The target in this talk was a response regulator receiver domain-containing protein from unclassified Flavobacterium, and the stretch we worked with may be only one domain of it. Receiver domains typically act as switches in bacterial signaling, turned on by phosphorylation of an aspartate.

Target sequence: MKSFNNNYSFLIADHHAVVRLGIAEMMKESLRSITIYESDTIVDTFKILKETRIDFMILGVNFPETDGVISVVNIKKIQPGIKILIFSDYNKDIYEKRYLNAGASLYINKISGEKEIKLMLKNIIVAGQN

The binder was a nanobody of 117 residues. I number both chains sequentially from their first residue, not by an antibody scheme.

Starting nanobody: QVQLQESGGGLVQPGGSLRLSCAASGSTSSISNNGWYRQAPGKQRELVAAILGASITAYADSVKGRFTISRDNAKNTVYLQMNSLKPEDTAVYYCTAEGRFSKDEYWGQGTQVTVSS

Picture how the starting design sat. The middle of its interface was greasy: Leu47, Ala50, Leu52, Ile56 and Ala58 lay against a target helix, meeting Ala17, Val18, Val19, Leu21, Gly22, Glu25 and Met26 between them. At one edge, the binder's Lys64 formed a salt bridge with the target's Glu25, while its Asp61 sat near that same glutamate, like charge beside like. At the other edge, Ser32 hydrogen-bonded to the target's Asp89, and the third loop reached over target loops through Glu98, Arg100, Phe101 and Lys103. All of this, the poses and the rankings alike, comes from computer predictions judged at the binding interface, not from measurements.

The first variant carried glycine 35 to leucine. Gly35 is in the first binding loop, and it made only slight contact with the target's Val18. The variant ranked far worse, so the starting design remained the template. The prediction no longer placed the binder with any confidence, so there were no new contacts to read. Leucine is much bulkier than glycine, and there was probably no room for it.

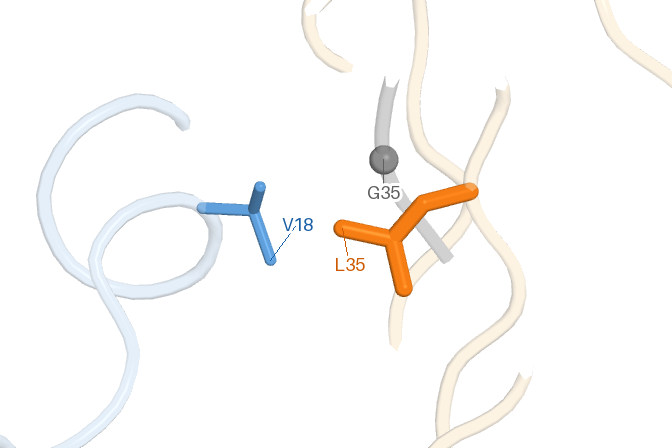
Glycine 35 to leucine near the target's Val18, with the old side chain in gray, the new one in orange and the target in blue. Only one of the repeated predictions is pictured each time, with dashes for its possible hydrogen bonds; some don't hold up in repeat predictions, and the text doesn't count them.

Next came alanine 50 to tyrosine, in the second loop. Ala50 was a small side chain resting against Val18 in the middle of the interface. This variant also ranked far worse, and the template stood. Again the modelled pose was too uncertain to interpret. Size is the likely trouble: a large aromatic ring took the place of a single methyl group.

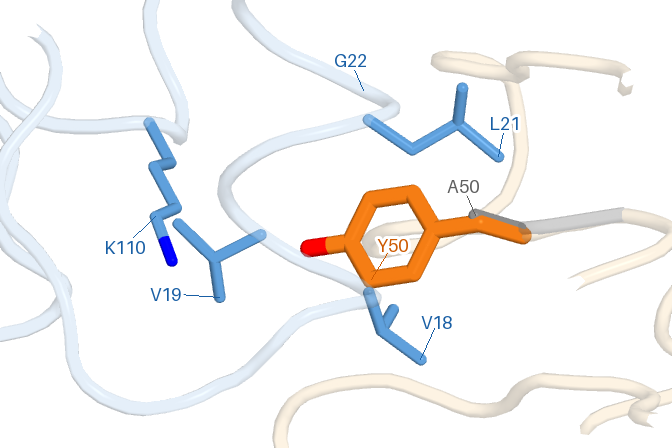
Alanine 50 to tyrosine, laid onto the earlier design's pose, with the target's Val18, Val19, Leu21, Gly22 and Lys110.

In the third loop, arginine 100 to lysine was tried. Arg100 lay against the target's Asp89. The two designs ranked about level, and the template was kept. Lys100 rested against Asp89 just as the arginine had. Both side chains are long and positively charged, which probably explains the tie.

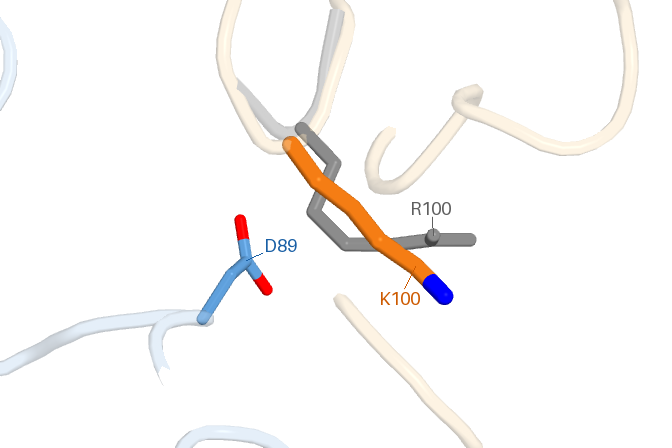
Arginine 100 to lysine beside the target's Asp89.

Then threonine 96 to proline, at the start of the third loop, where Thr96 only grazed Val18. The variant ranked worse and was dropped. Pro96 had no lasting contact with the target. Elsewhere, Asn34 now met Val18, Ile56 met Gly22 and Ser55 hydrogen-bonded to Glu114, while Lys103 let go of Asn62. With more gained than lost, the contacts don't account for the drop.

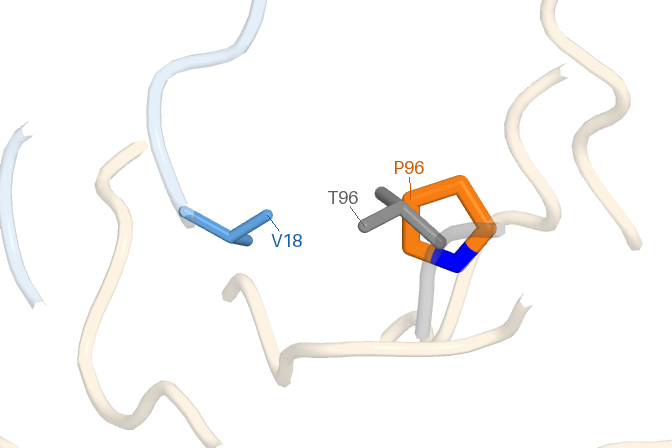
Threonine 96 to proline near the target's Val18.

Further along that loop, the swap was lysine 103 to proline. Lys103 lay across Asn62, Phe63 and Pro64 of the target, and its side chain hydrogen-bonded to the backbone of Phe63. The variant ranked better and became the new template. Pro103 sat against His15 and Pro64 instead. Nearby, Arg100 gained a salt bridge with Asp89 and a backbone hydrogen bond to Asn62, and the backbone of Phe101 hydrogen-bonded to Tyr90. A compact, uncharged side chain may simply suit the surface around Pro64 better than a long charged one.

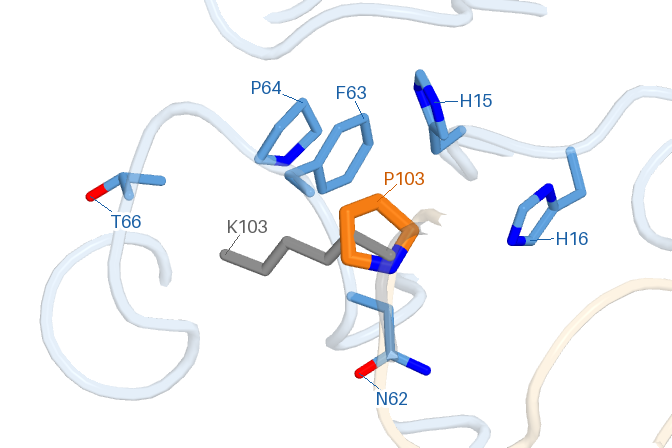
Lysine 103 to proline, with the target's His15, His16, Asn62, Phe63, Pro64 and Thr66.

On that template, serine 32 to threonine was tried in the first loop. Ser32 held a hydrogen bond to Asp89. The variant ranked worse, and the template stayed put. Thr32 scarcely reached Asp89 and made no hydrogen bond, and Arg100 lost both its salt bridge and its backbone hydrogen bond. Threonine keeps the hydroxyl, so its extra methyl group was probably what got in the way.

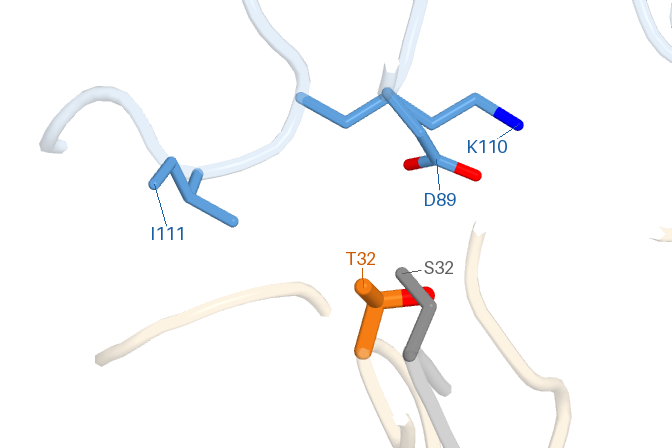
Serine 32 to threonine, with the target's Asp89, Lys110 and Ile111.

The next swap was leucine 52 to tyrosine, in the second loop. Leu52 nestled against Val18, Val19 and Gly22. The variant ranked far worse and went no further. No trustworthy pose came back, so its contacts can't be compared. The larger, partly polar tyrosine was probably a poor match for a snug, greasy site.

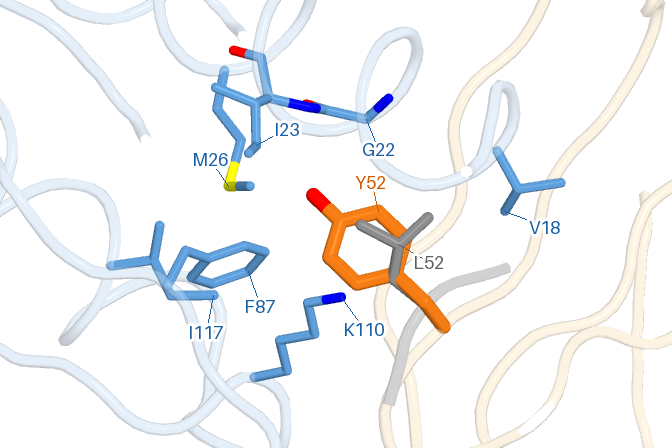
Leucine 52 to tyrosine, with the target's Val18, Gly22, Ile23, Met26, Phe87, Lys110 and Ile117.

Arginine 100 to lysine then came round again, this time with Pro103 in place. Arg100 now had its salt bridge with Asp89 and its backbone hydrogen bond to Asn62. Once more the ranking hardly moved, and the template kept its arginine. Lys100 held the backbone hydrogen bond and still lay against Asp89, but the salt bridge was gone. Keeping a long, positive side chain there seems to have been enough.

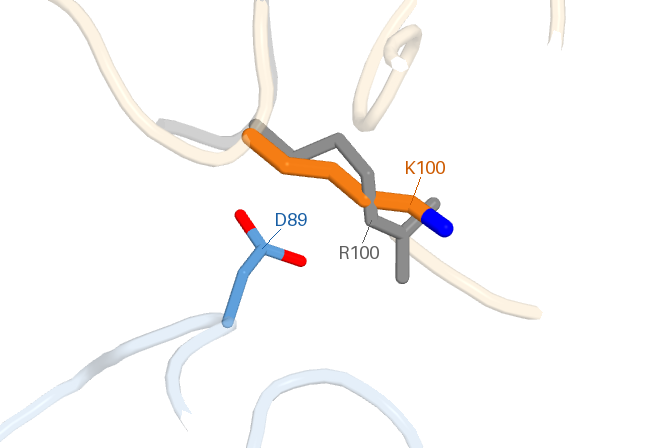
Arginine 100 to lysine beside the target's Asp89, on the template carrying Pro103.

Glutamate 98 to leucine followed, also in the third loop. Glu98 rested on the target's His16 and Val18. The result was roughly a draw, and the template was unchanged. Leu98 touched the same two residues. Around it, Tyr37 met Val18, Ile56 met Gly22 and the backbone of Pro103 hydrogen-bonded to His16, while Arg100 lost its salt bridge and Asp61 moved away from Glu25. Glutamate's charge, it seems, was not earning much here.

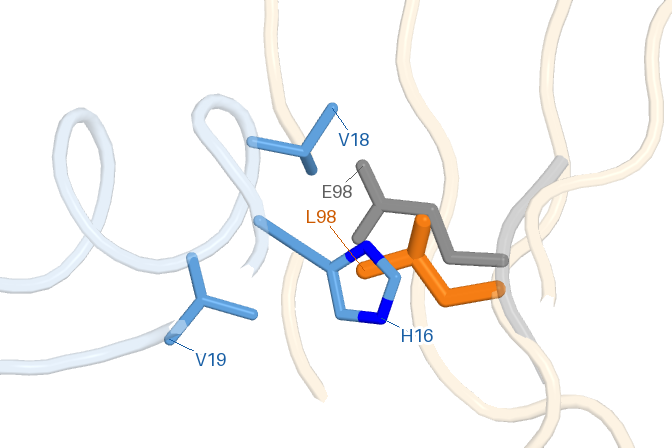
Glutamate 98 to leucine, with the target's His16, Val18 and Val19.

Serine 102 to alanine was next. Ser102 made only light contact with His16 and Asn62. The variant ranked worse and was set aside. Ala102 had no steady contact, and Arg100 lost its salt bridge with Asp89. That same salt bridge had vanished with Lys100 at no cost, so the contacts leave this drop largely unexplained.

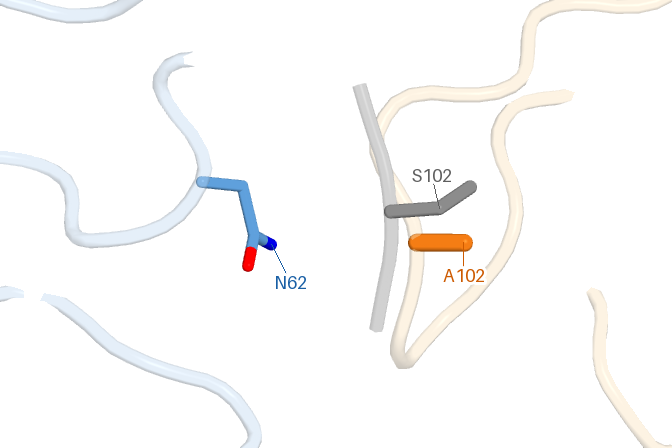
Serine 102 to alanine near the target's Asn62.

Back at position 98, the swap was glutamate to asparagine. Glu98 was still leaning on His16 and Val18. This variant ranked better, and it took over as the template. Asn98 kept His16 and gave up Val18. Losing the charge can't be the whole story, since leucine lost it too. A shorter side chain that is still polar may be what suited the spot beside His16.

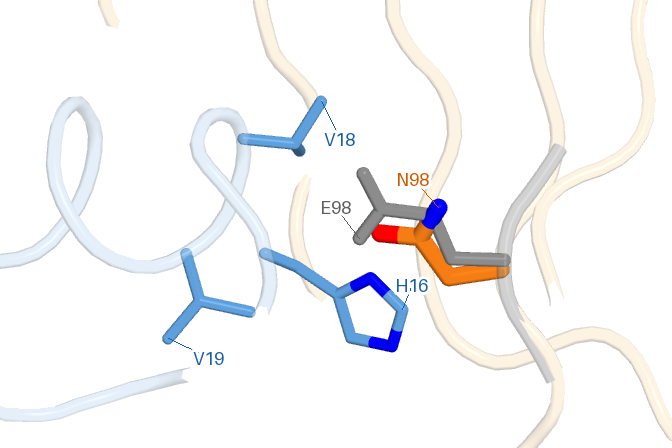
Glutamate 98 to asparagine, with the target's His16, Val18 and Val19.

With Asn98 aboard, phenylalanine 101 to leucine was tried. Phe101 spread over Asp89 and Tyr90. The variant ranked worse, and the template held. Leu101 still met Tyr90 but lost Asp89, and the Arg100 salt bridge went as well. Leucine is smaller and has no aromatic ring, so it probably covered this patch less well.

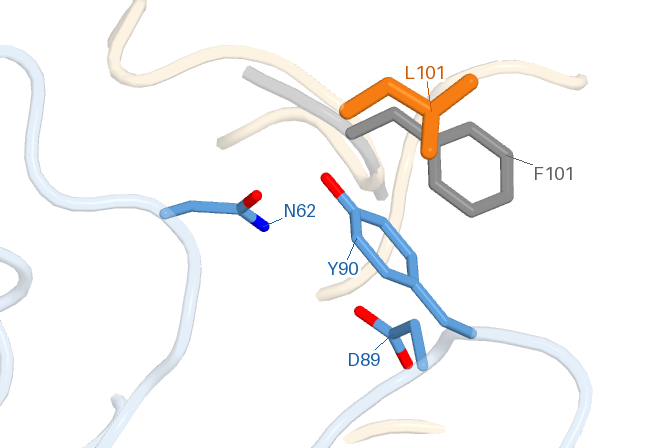
Phenylalanine 101 to leucine, with the target's Asn62, Asp89 and Tyr90.

Serine 55 to alanine moved us to the second loop, where Ser55 brushed Gly113 and Glu114. It ranked about even, and the template was retained. Ala55 still brushed Glu114. A side chain touching so little probably had little to lose.

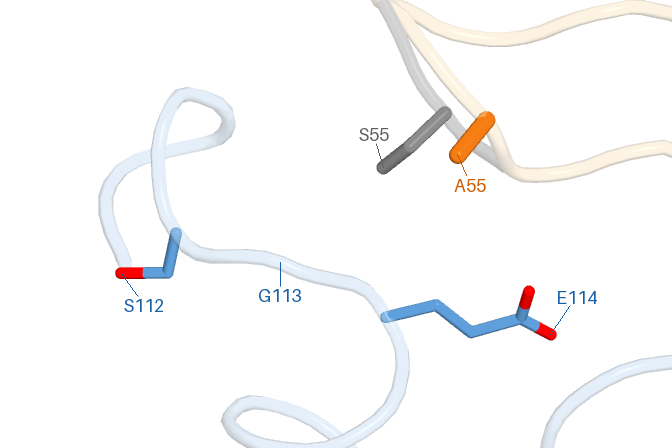
Serine 55 to alanine, with the target's Ser112, Gly113 and Glu114.

The same serine was then changed to asparagine, from the same light contacts. Again there was no real difference in rank, and the template carried on. Asn55 also only skimmed Glu114, while Leu52 lost its contact with Phe87. A larger polar group evidently found no firm partner here.

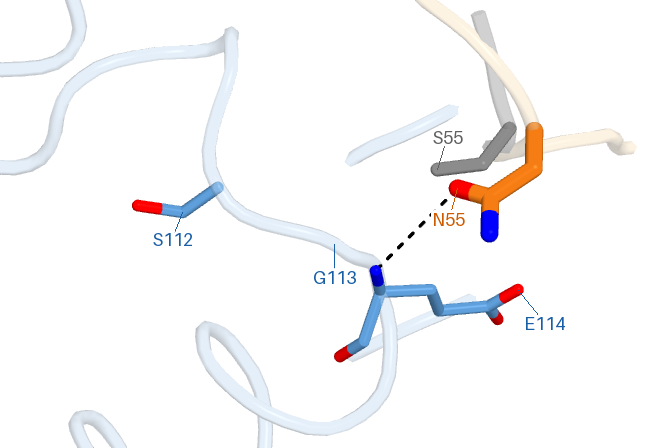
Serine 55 to asparagine, with the target's Ser112, Gly113 and Glu114.

Position 102 returned with serine to glycine, the serine still lightly touching His16 and Asn62. This one ranked on a par with the template, which was left alone. The backbone of Gly102 hydrogen-bonded to Asn62, and Leu52 lost Phe87. Glycine lacks the hydroxyl just as alanine does, so losing it can't by itself explain alanine's poorer rank. The template had also changed at position 98 in between, so the two results aren't a clean comparison.

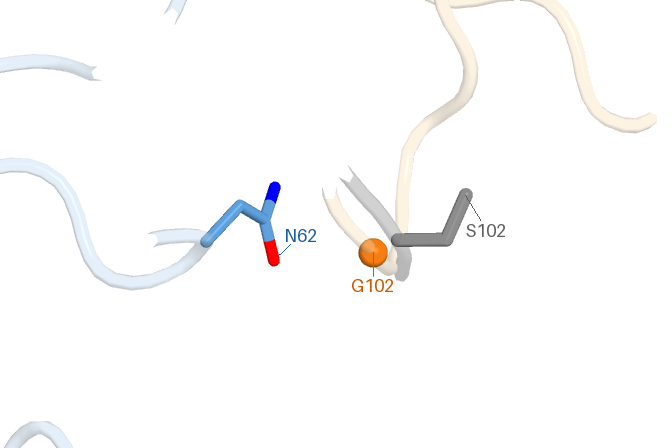
Serine 102 to glycine near the target's Asn62.

Next, leucine 52 to valine. By now Leu52 was packed against Val18, Val19, Gly22 and Phe87. The variant ranked better and became the template. Val52 kept all of those except Gly22. Beside it, Ala54 and the target's Lys110 formed a backbone-to-backbone hydrogen bond, and the side chain of Ser55 hydrogen-bonded to the backbone of Glu114. The slightly smaller greasy side chain may have let the loop settle closer.

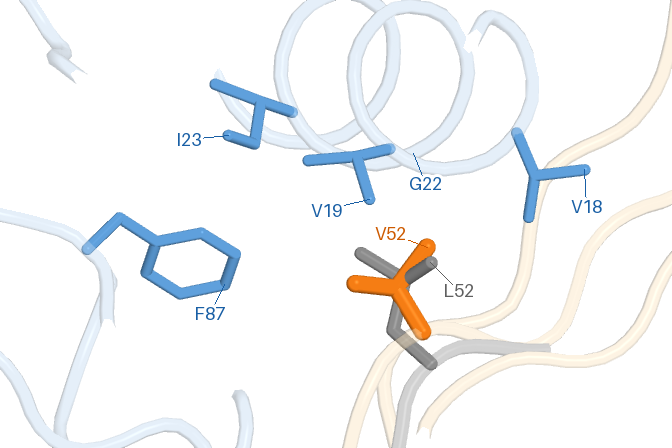
Leucine 52 to valine, with the target's Val18, Val19, Gly22, Ile23 and Phe87.

Then asparagine 33 to leucine, in the first loop. Asn33 made slight contact with Val18, Val19 and Lys110. The variant ranked worse, and the template was not replaced. Leu33 made no steady contact. Asn34 and Tyr37 moved onto Val18 and Glu105 hydrogen-bonded to His16, but Ser32 lost its hydrogen bond to Asp89. Trading a polar side chain for a greasy one probably didn't suit this edge.

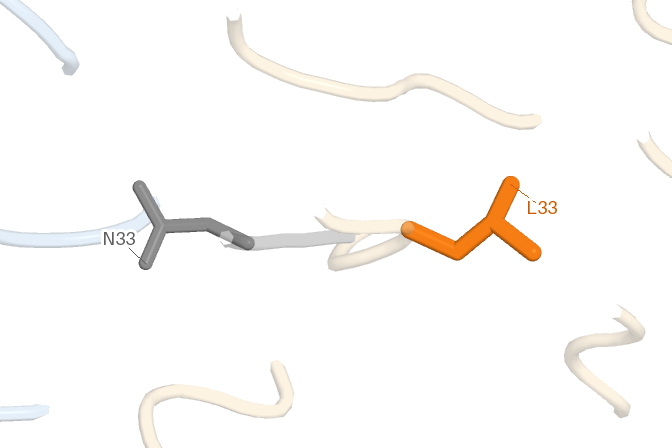
Asparagine 33 to leucine, with the old binder laid onto the new pose and no target residue close enough to be drawn.

That left the template with Val52, Asn98 and Pro103 as the best design overall. It ranked far better than the starting design, and its predicted interface was a confident one.

Final nanobody: QVQLQESGGGLVQPGGSLRLSCAASGSTSSISNNGWYRQAPGKQRELVAAIVGASITAYADSVKGRFTISRDNAKNTVYLQMNSLKPEDTAVYYCTANGRFSPDEYWGQGTQVTVSS

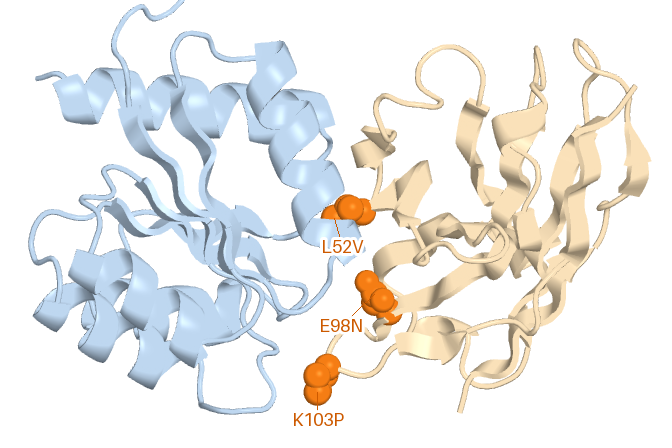
The whole final complex, with the target in pale blue, the binder in pale orange and the side chains that differ from the start as orange spheres.

So what does this target want from a binder? The predictions favor a greasy, closely fitted center over Val18 and its neighbors. Position 52 wants a modest greasy side chain, with valine ahead of leucine and tyrosine far behind. Position 50 does well with alanine and position 35 with glycine, and the one bulky swap tried at each was heavily penalized. Around the rim, the predictions favor serine at 32, within reach of Asp89, and phenylalanine at 101, over Asp89 and Tyr90. Position 100 accepts either arginine or lysine facing Asp89. Asparagine is preferred at 98 beside His16, and proline beats lysine at 103 against His15 and Pro64. Position 55 is forgiving, though it was tested only before Val52 arrived. Leucine at 33 and proline at 96 are best avoided, and alanine at 102 looks doubtful, for reasons the contacts don't show. The salt bridge from Lys64 to Glu25 lasted into the final design, but no swap tested it, so its worth remains an open question.